The target is a DUF2218 domain-containing protein from Rhizobiaceae, a small domain that may be only part of a longer protein. The binder is a nanobody, a single antibody domain. Every structure and every outcome described here is a computer prediction, and nothing has been measured at the bench.

Target sequence: MREGATLFLTENGGKYLLQLCKHFAHKIAVEQVDDCAELRFSCGTGYLKSAPDGLHIRVVSADDADLAKTKHVIEGHLLRFAFRENAGPLHWTDF

Starting nanobody: EVQLVESGGGLVQPGGSLRLSCAASGYTFSLLSMGWYRQAPGKGREFVAAIDVGGNTRYADSVKGRFTISRDNSKNTVYLQMNSLRAEDTAVYYCAATSVYNIDEEYWGQGTQVTVSS

Predicted starting complex, target first:
């Protein structure tokens, strides 16, 4: 199993967590409880947590190729939702 | 376990400056997202600034342009440079860390007092 993590610094972490959950709810298994969410894609699972500093994201996949896909699907939608913040690419740390 | 020790607090006049430091131990510092929070008497703890592992920063609106967060991974230390201090900045300032491995793991320092008074 391969893992990666990132933090999107934003005051709107809770808002984006809910937007991601709502967007994917018709497409994948989504579980959302309090400030946490789990998004289960075919390529991997995203674990989201909103906090005062921003939106914390951890991804887990079977291999590096699927890990990259899982990062891309989450990051791409997040940055689209956060268009007005002019955020650049997220900095991912892999394990 | 991560341990965080703040220093650099004190008494300062309005318009003055202070630099807070937070030394971290017990973990690989380059894998910690770091932040500063503060709590004034009778109020809840509020976000001040954060710096992620890649060096990106975010500030609360109330401190933007006056405070600067930075990190020195060679010294396992995060800093908060506080300029143009105001009476409303008076609070206990806390250093916080979150591990990139386990986003539920959150570590806090004991706090350092900052008092801005004439």
């Amino acid at each position: 199993m391969r893992e990666g993590a990132t933090l999107f610094l934003t005051e709107n972490g809770g808002k984006y967590l809910l937007q991601l959950c709502k967007h994917f709810a018709h497409k994948i298994a989504v579980e959302q409880v309090d400030d946490c969410a789990e998004l289960r894609f075919s390529c991997g699972t995203g674990y989201l947590k909103s906090a005062p500093d921003g939106l914390h994201i951890r991804v887990v996949s079977a291999d590096d190729a699927d890990l990259a896909k899982t990062k891309h699907v989450i990051e791409g939608h997040l940055l689209r939702f956060a268009f007005r913040e002019n955020a650049g690419p997220l900095h991912w740390t892999d394990f | 376990e991560v341990q965080l020790v703040e220093s650099g607090g004190g008494l300062v006049q309005p318009g003055g400056s202070l630099r807070l430091s937070c030394a971290a131990s017990g973990y690989t510092f380059s894998l910690l997202s770091m932040g500063w929070y503060r709590q004034a008497p009778g109020k809840g703890r509020e976000f001040v600034a954060a710096i992620d592992v890649g060096g990106n920063t975010r500030y609360a609106d109330s401190v933007k342009g006056r405070f600067t967060i930075s990190r020195d991974n060679s010294k396992n230390t995060v800093y908060l440079q506080m300029n143009s201090l105001r009476a409303e900045d008076t609070a206990v300032y806390y250093c916080a860390a979150t591990s990139v491995y386990n986003i539920d793991e959150e570590y806090w320092g004991q706090g350092t007092q900052v008092t801005v008074s004439s």

Both chains are numbered sequentially from the first residue shown.

The site lies mostly on strands of the target, with a few loop residues at its rim. One part is greasy, with L7 and L9 side by side and F95 further along. Another part is acidic, where E11 and D53 sit close to T10 and P52. K49, H56 and H91 add polar or positively charged spots.

In the starting design, three stretches of the nanobody meet this surface. Framework residues Y37 and F47 rest on target P52, and F47 also reaches D53. From CDR2, D52 lies against target L9, while R58 covers L9, T10, E11 and D53 and hydrogen-bonds through its side chain to the backbone of T10, P52 and D53. From CDR3, T98 and I103 sit on target H56, and V100 and Y101 sit on F95. Binder D61 has its negative charge near that of target E11.

### Mutant 1: positions 50, 56 and 104

What happens with three substitutions at once: A to K at position 50, N to S at position 56 and D to G at position 104? The first two are in CDR2, where A50 grazes target L9 and D53 and N56 grazes L9. D104, in CDR3, lightly meets target K49.

The trio is predicted to destabilize the complex, so the starting design remains the working design. The model gives the mutant no reliable placement, so there are no new contacts to read. One possible factor is that glycine removes a negative charge near K49, but the three substitutions can't be separated.

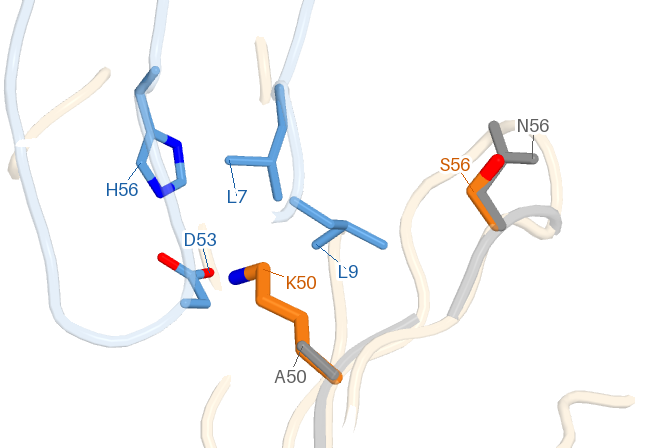
Close-up of A to K at position 50 and N to S at position 56, laid onto the earlier design's pose, with the old side chains gray, the new ones orange and target residues L7, L9, D53 and H56 blue. Only one of the repeated predictions is pictured each time, with dashes for its possible hydrogen bonds; the text follows the consensus of the predictions, so the two can differ.

### Mutant 2: position 52

Does the charge on D52 matter? The substitution is D to N at position 52, in CDR2, which trades a carboxylate for a neutral amide of nearly the same size. The aspartate rests on target L9.

This mutant is predicted to stabilize the complex and becomes the working design. N52 now lies against both L7 and L9, and its side chain hydrogen-bonds to the backbone of L7. Elsewhere, binder Y101 gains contact with target E3, while R58 loses its bond to the backbone of T10. A neutral group is probably easier to bury beside leucines than a charged one.

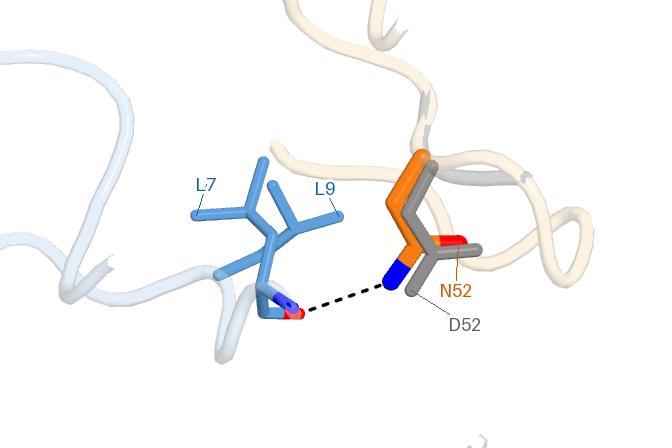
Close-up of D to N at position 52, with target residues L7 and L9.

### Mutant 3: positions 33, 58 and 104

Can the nanobody take S to Y at position 33, R to Q at position 58 and D to K at position 104 together? S33, in CDR1, just reaches target L7. R58 spans L9, T10 and E11 and bonds to the backbone of P52 and D53. D104 forms a salt bridge with target K49.

This mutant is predicted to destabilize the complex by a wide margin, and the working design stays as it is. No dependable pose comes out of the model. Charge offers a likely partial reason: the glutamine gives up a positive charge near acidic residues, and the new lysine would face another lysine. The share of each substitution is unknown.

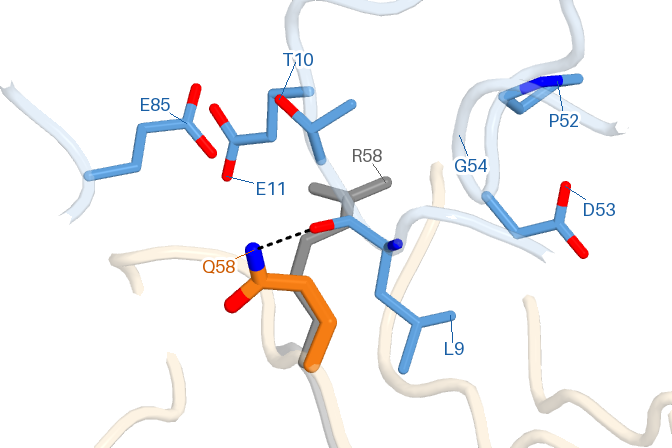
Close-up of R to Q at position 58, with target residues L9, T10, E11, P52, D53, G54 and E85.

### Mutant 4: positions 52 and 101

How much do N52 and the hydroxyl of Y101 contribute? The substitutions are N to S at position 52 and Y to F at position 101. N52 contacts target L7 and L9 and bonds to the backbone of L7; Y101, in CDR3, lies on target E3 and F95.

The pair is predicted to destabilize the complex strongly, and neither substitution is carried forward. The model doesn't settle on a pose. Serine is shorter than asparagine and has less to lay against the leucines, which may contribute, but the result doesn't show which substitution does the harm.

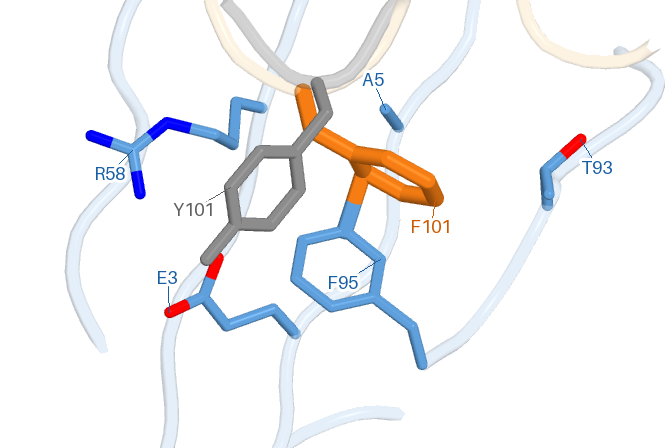
Close-up of Y to F at position 101, with target residues E3, A5, R58, T93 and F95.

### Mutant 5: position 101

Would a larger aromatic ring serve better in the same place? Here the only substitution is Y to W at position 101, where the tyrosine covers target E3 and F95.

It is predicted to destabilize the complex, so Y101 stays in the working design. The new side chain has no trustworthy position in the model. Tryptophan is still aromatic, so bulk is the more likely problem, though without a pose this is only a guess.

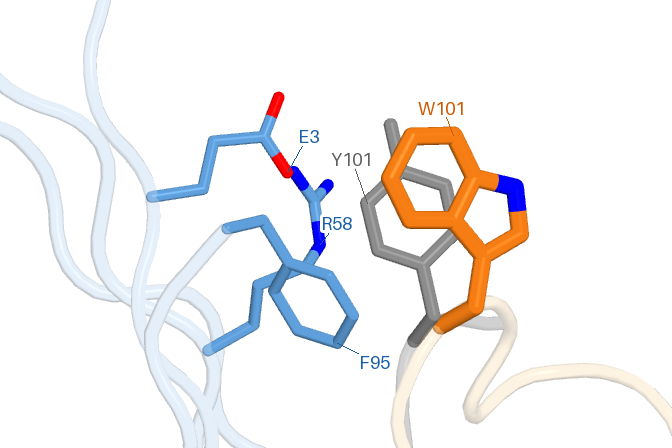
Close-up of Y to W at position 101, with target residues E3, R58 and F95.

### Mutant 6: positions 54 and 100

What do a new charge in CDR2 and a slightly larger greasy side chain in CDR3 do together? The substitutions are G to D at position 54 and V to I at position 100. G54 only skims target H91, and V100 has slight contact with A5 and F95.

Together they are predicted to stabilize the complex, and both enter the working design. D54 now sits against H91, and I100 lies on A5 and T6. An acid suits a histidine, which can carry positive charge, and isoleucine offers more greasy surface than valine. Either or both could account for the gain.

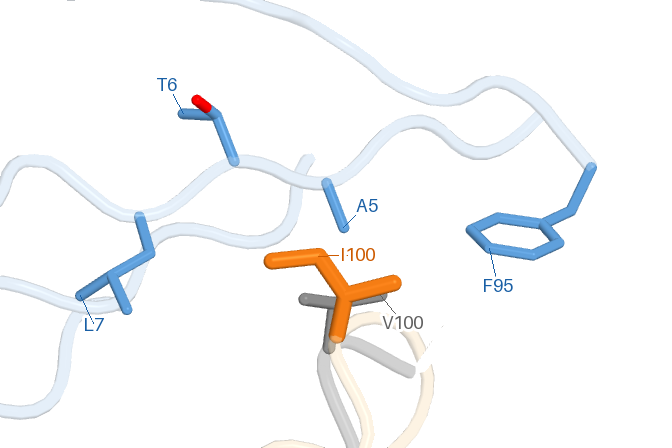
Close-up of V to I at position 100, with target residues A5, T6, L7 and F95.

### Mutant 7: positions 31, 58 and 103

What if all three of these contact residues change: L to Y at position 31, R to D at position 58 and I to V at position 103? L31, in CDR1, touches target F95. R58 covers L9, T10, E11 and D53 and bonds to the backbone of T10, P52 and D53. I103 rests on K49 and H56.

The combination is predicted to destabilize the complex severely, and the working design is kept. The model offers no firm pose. Reversing the charge at position 58 would set an acid beside target E11 and D53, a plausible source of repulsion, although the other two substitutions may also cost something.

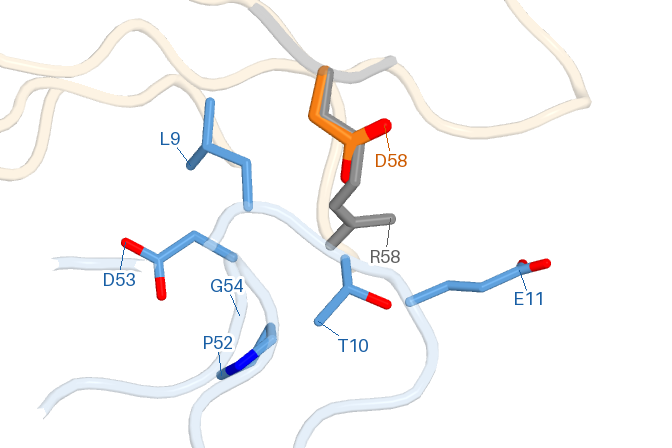
Close-up of R to D at position 58, laid onto the earlier design's pose, with target residues L9, T10, E11, P52, D53 and G54.

### Mutant 8: position 104

Does position 104 need its negative charge? The substitution is D to N, and the aspartate now has only slight contact with target K49.

This mutant is predicted to stabilize the complex, and N104 joins the working design. The new side chain still makes only light contact, with C36 as well as K49. That small change doesn't explain the gain, which is surprising given that an acid near a lysine would normally look favorable.

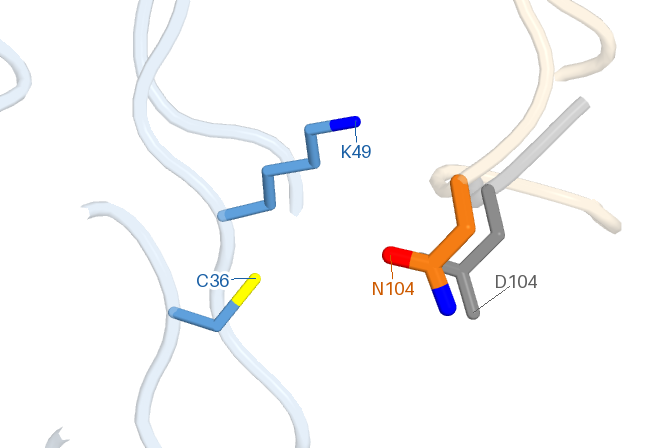
Close-up of D to N at position 104, with target residues C36 and K49.

### Mutant 9: positions 52 and 58

Can branched side chains replace two polar ones in CDR2? The substitutions are N to I at position 52 and R to T at position 58. N52 touches target L7 and L9 and bonds to the backbone of L7. R58 lies over L9, T10, E11 and D53, with bonds to the backbone of P52 and D53.

The double mutant is predicted to destabilize the complex by a large amount, and the working design is unchanged. Its pose can't be trusted. Isoleucine can't replace the side-chain hydrogen bond of N52, and threonine is shorter than arginine and uncharged, so both may hurt.

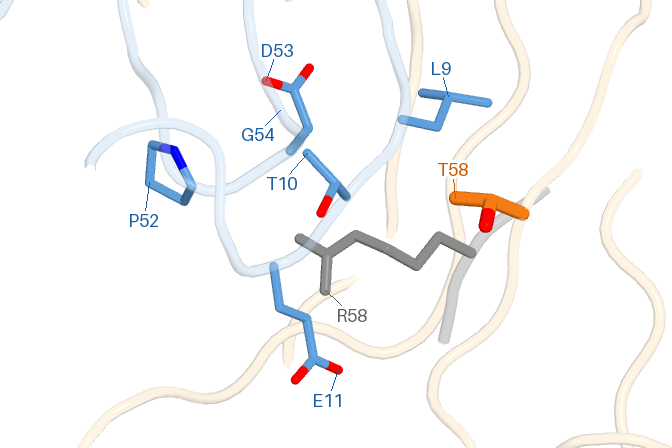
Close-up of R to T at position 58, with target residues L9, T10, E11, P52, D53 and G54.

### Mutant 10: positions 31 and 58

Is any positive charge enough at position 58? This mutant combines R to K there with L to Q at position 31. The arginine has the same contacts as before, and L31 rests on target F95.

The pair is predicted to destabilize the complex heavily and is dropped. The model can't place it with confidence. Lysine keeps the charge but has fewer groups for hydrogen bonding than arginine, while glutamine is a polar partner for a greasy phenylalanine. The result doesn't divide the blame.

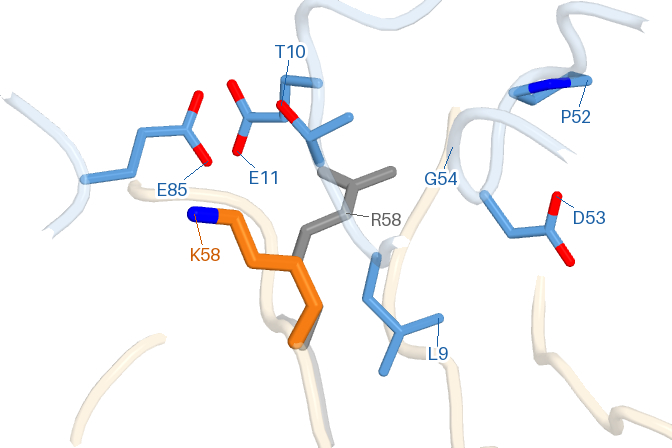
Close-up of R to K at position 58, with target residues L9, T10, E11, P52, D53, G54 and E85.

### Mutant 11: positions 57 and 58

What do two small hydroxyl side chains do next to each other? The substitutions are T to S at position 57 and R to T at position 58. T57 meets target L9 only lightly, while R58 keeps its broad contact with L9, T10, E11 and D53 and its bonds to the backbone of P52 and D53.

The mutant is predicted to destabilize the complex greatly, so both original residues stay. Again there is no clear pose. Since T to S is a mild change at a light contact, the loss of arginine's length and charge is the likelier cause, but this mutant doesn't prove it.

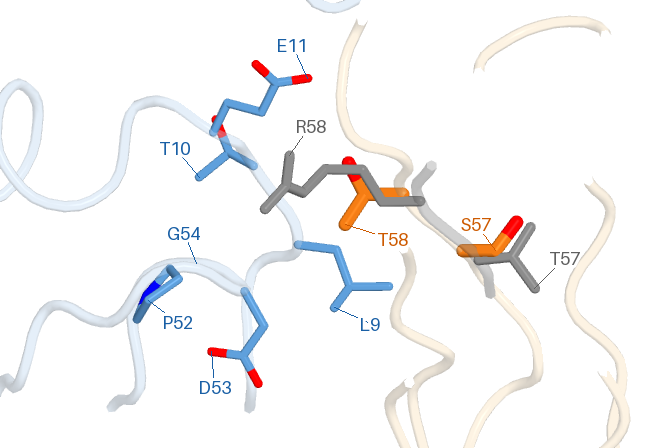
Close-up of R to T at position 58 and T to S at position 57, with target residues L9, T10, E11, P52, D53 and G54.

### Mutant 12: position 58

How does histidine fare at position 58 with nothing else changed? It replaces an arginine that touches four target residues and bonds to the backbone of P52 and D53.

The single substitution is predicted to destabilize the complex by a wide margin, and R58 is retained. The model finds no secure pose. This loss belongs to position 58 alone. Histidine is shorter than arginine and often uncharged, so it probably can't do the same work beside the acidic residues.

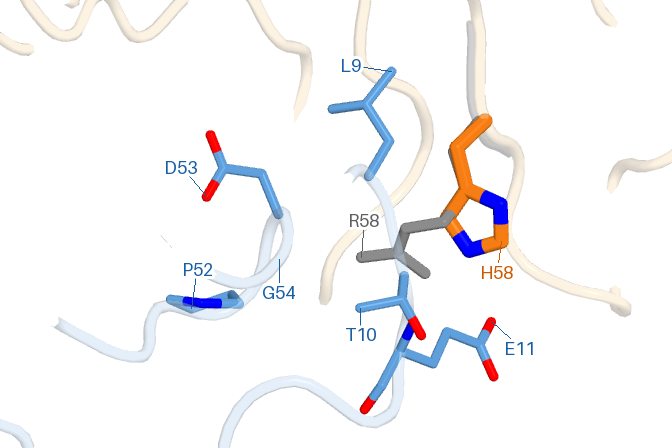
Close-up of R to H at position 58, with target residues L9, T10, E11, P52, D53 and G54.

### Mutant 13: position 58

Is a long side chain without charge enough here? The substitution is R to M at position 58, again on its own and against the same arginine contacts.

It is predicted to destabilize the complex, plainly but less drastically than histidine does, and the working design keeps R58. This time the pose is readable: M58 still lies against L9, T10, E11 and D53, but the side-chain hydrogen bonds to P52 and D53 are gone. The loss therefore probably reflects the missing bonds and charge more than missing contact.

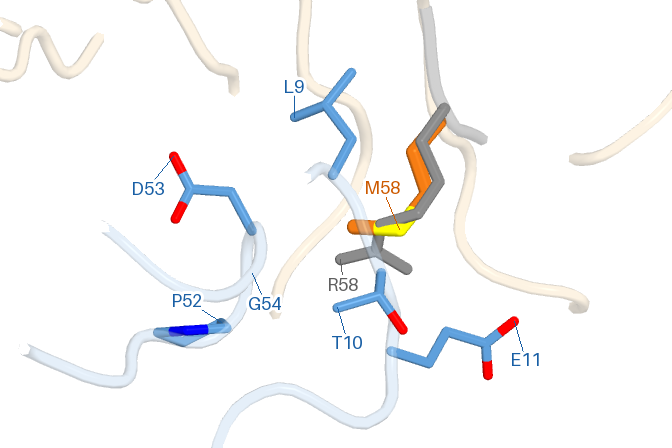
Close-up of R to M at position 58, with target residues L9, T10, E11, P52, D53 and G54.

### Mutant 14: positions 52, 99 and 101

What follows from N to T at position 52, S to N at position 99 and Y to F at position 101? N52 contacts target L7 and L9 and bonds to the backbone of L7. S99 has no lasting contact. Y101 touches target E3, R58 and F95 and hydrogen-bonds to E3.

The trio is predicted to stabilize the complex by a large margin, and all three substitutions are carried forward. T52 keeps both leucines without the hydrogen bond, and N99 still touches nothing steadily. F101 reaches E3, G4, A5, T93, D94 and F95. Binder I100 trades T6 for T93, and L31 lets go of F95. The wider contact of a fully greasy ring may drive the gain, but Y to F also appears in a losing pair, so its partners matter or share the credit.

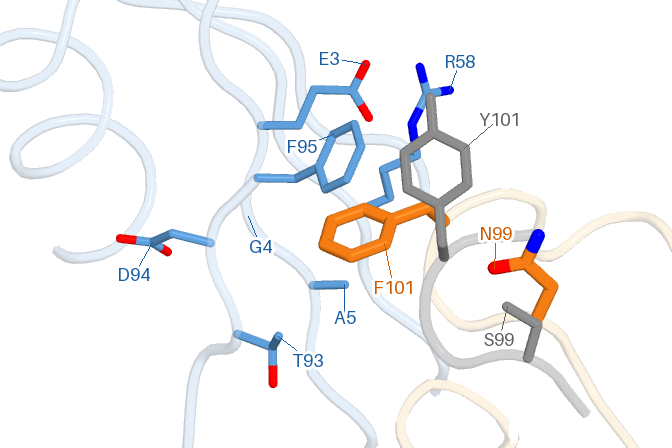
Close-up of Y to F at position 101 and S to N at position 99, with target residues E3, G4, A5, R58, T93, D94 and F95.

### Mutant 15: position 58

Does glutamine work at position 58 when it is the only substitution? In the new working design, R58 touches L9, T10, E11 and D53 and bonds to the backbone of T10, P52 and D53.

R to Q is predicted to destabilize the complex strongly, and the arginine stays. No reliable pose emerges. Glutamine can still form hydrogen bonds, but it is shorter and neutral, which probably leaves the acidic patch poorly matched.

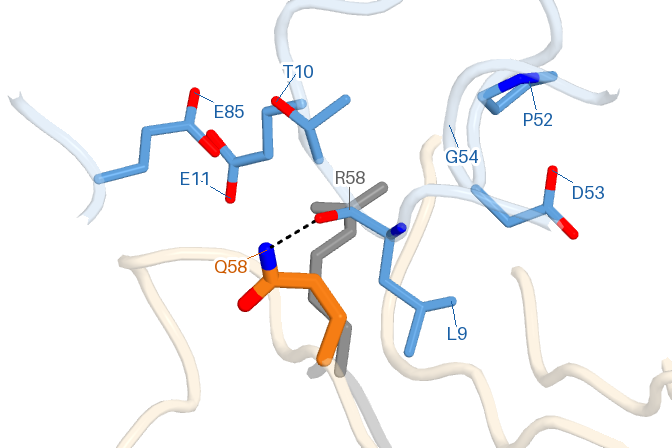
Close-up of R to Q at position 58, with target residues L9, T10, E11, P52, D53, G54 and E85.

### Mutant 16: position 33

Can a longer side chain in CDR1 make more of target L7? The substitution is S to Q at position 33, where the serine makes slight contact with L7 and H56.

The mutant is predicted to destabilize the complex, and S33 remains. Q33 does gain fuller contact with L7, so more contact doesn't mean a better design here. A polar amide against a leucine is a poor match, which may be why.

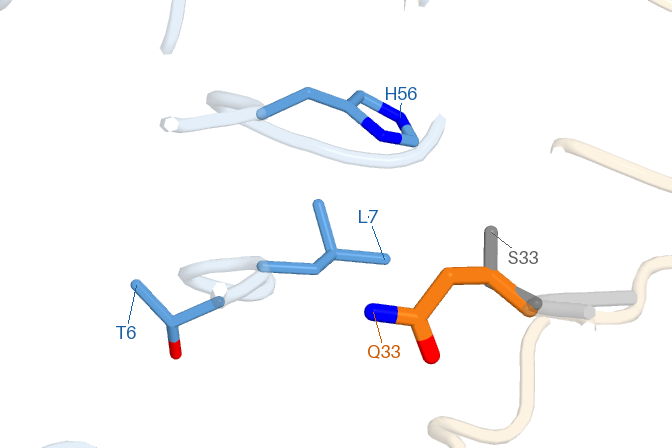
Close-up of S to Q at position 33, with target residues T6, L7 and H56.

### Mutant 17: position 53

Is there room for a large aromatic ring at position 53? The substitution is V to Y in CDR2, where the valine lightly meets target T93.

It is predicted to destabilize the complex by a large amount, so V53 stays. The model has no firm placement for the tyrosine. Its size is the likeliest difficulty, since the valine it replaces is much smaller.

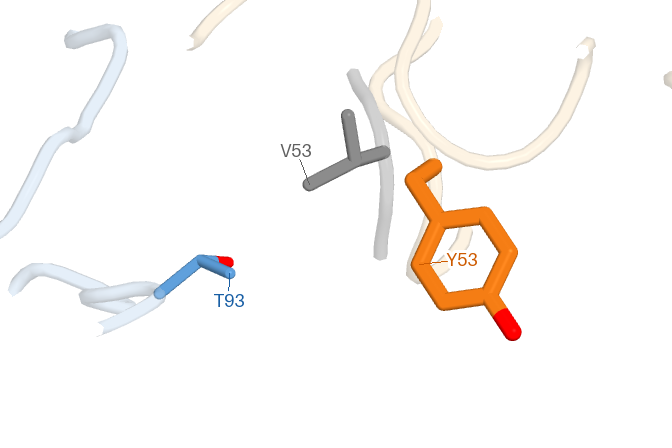
Close-up of V to Y at position 53, with target residue T93.

### Mutant 18: positions 53, 99 and 104

What do V to T at position 53, N to H at position 99 and N to D at position 104 do as a set? V53 has light contact with target T93, N99 has none that lasts, and N104 lightly meets C36 and K49.

The set is predicted to destabilize the complex, and the working design stands. T53 grazes H91 as well as T93, H99 still finds no steady partner, and D104 touches the same two residues as N104. The contacts don't explain the loss, and no single substitution can be blamed.

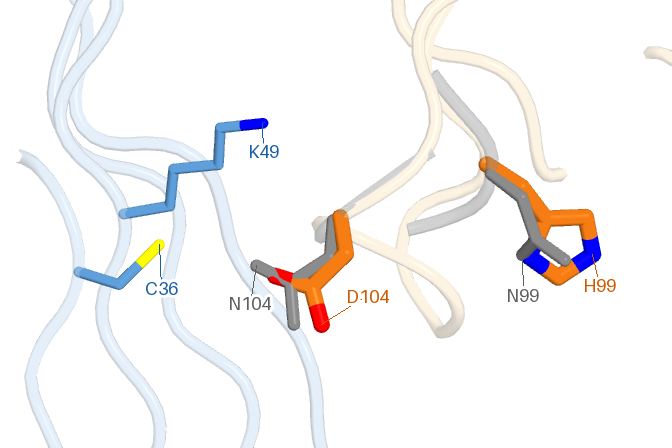
Close-up of N to D at position 104 and N to H at position 99, with target residues C36 and K49.

### What this target wants from a binder

The overall best is mutant 14, which is predicted to stabilize the complex by a large margin over the starting design. It carries T52, D54, N99, I100, F101 and N104.

Final design: EVQLVESGGGLVQPGGSLRLSCAASGYTFSLLSMGWYRQAPGKGREFVAAITVDGNTRYADSVKGRFTISRDNSKNTVYLQMNSLRAEDTAVYYCAATNIFNINEEYWGQGTQVTVSS

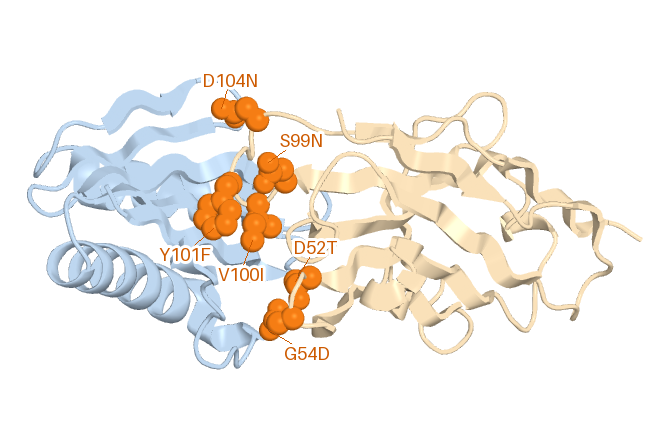
The whole final complex, with the target pale blue, the binder pale orange and the side chains that differ from the start shown as orange spheres.

The clearest lesson concerns binder position 58. The predictions favor arginine there, long and positively charged, bonding to the backbone of target T10, P52 and D53 beside the acidic E11. Histidine, methionine and glutamine each lose as single substitutions. Threonine, lysine and aspartate lose too, though only in company.

At position 52, against target L7 and L9, a small uncharged side chain is favored. Asparagine beats aspartate on its own, and threonine belongs to the best mutant. Serine and isoleucine appear only in losing combinations.

Position 101 suits an aromatic ring of moderate size. Tryptophan loses alone, and phenylalanine succeeds only with T52 and N99 beside it. Next to it, I100 supplies greasy contact to target A5 and T93, and D54 faces H91; these two arrive together, so their credit is shared.

Positions 33 and 53 favor staying small: glutamine at 33 and tyrosine at 53 both lose alone. At position 104 asparagine is favored over aspartate, for reasons the contacts don't show.

Other contacts in the final model are less tested. Y37 and F47 rest on P52, T98 sits on H56, and E106 forms a salt bridge with K49, but none of these is ever changed. I103 lies on Y47, L48, K49 and H56, and its one replacement, valine, comes in a losing trio.

For a new binder, then, the predictions favor keeping the arginine, filling the greasy strands with modest, well-fitting side chains, and avoiding acids beside E11 and D53, bulky rings at tight spots, and extra contact gained at the price of poor chemistry.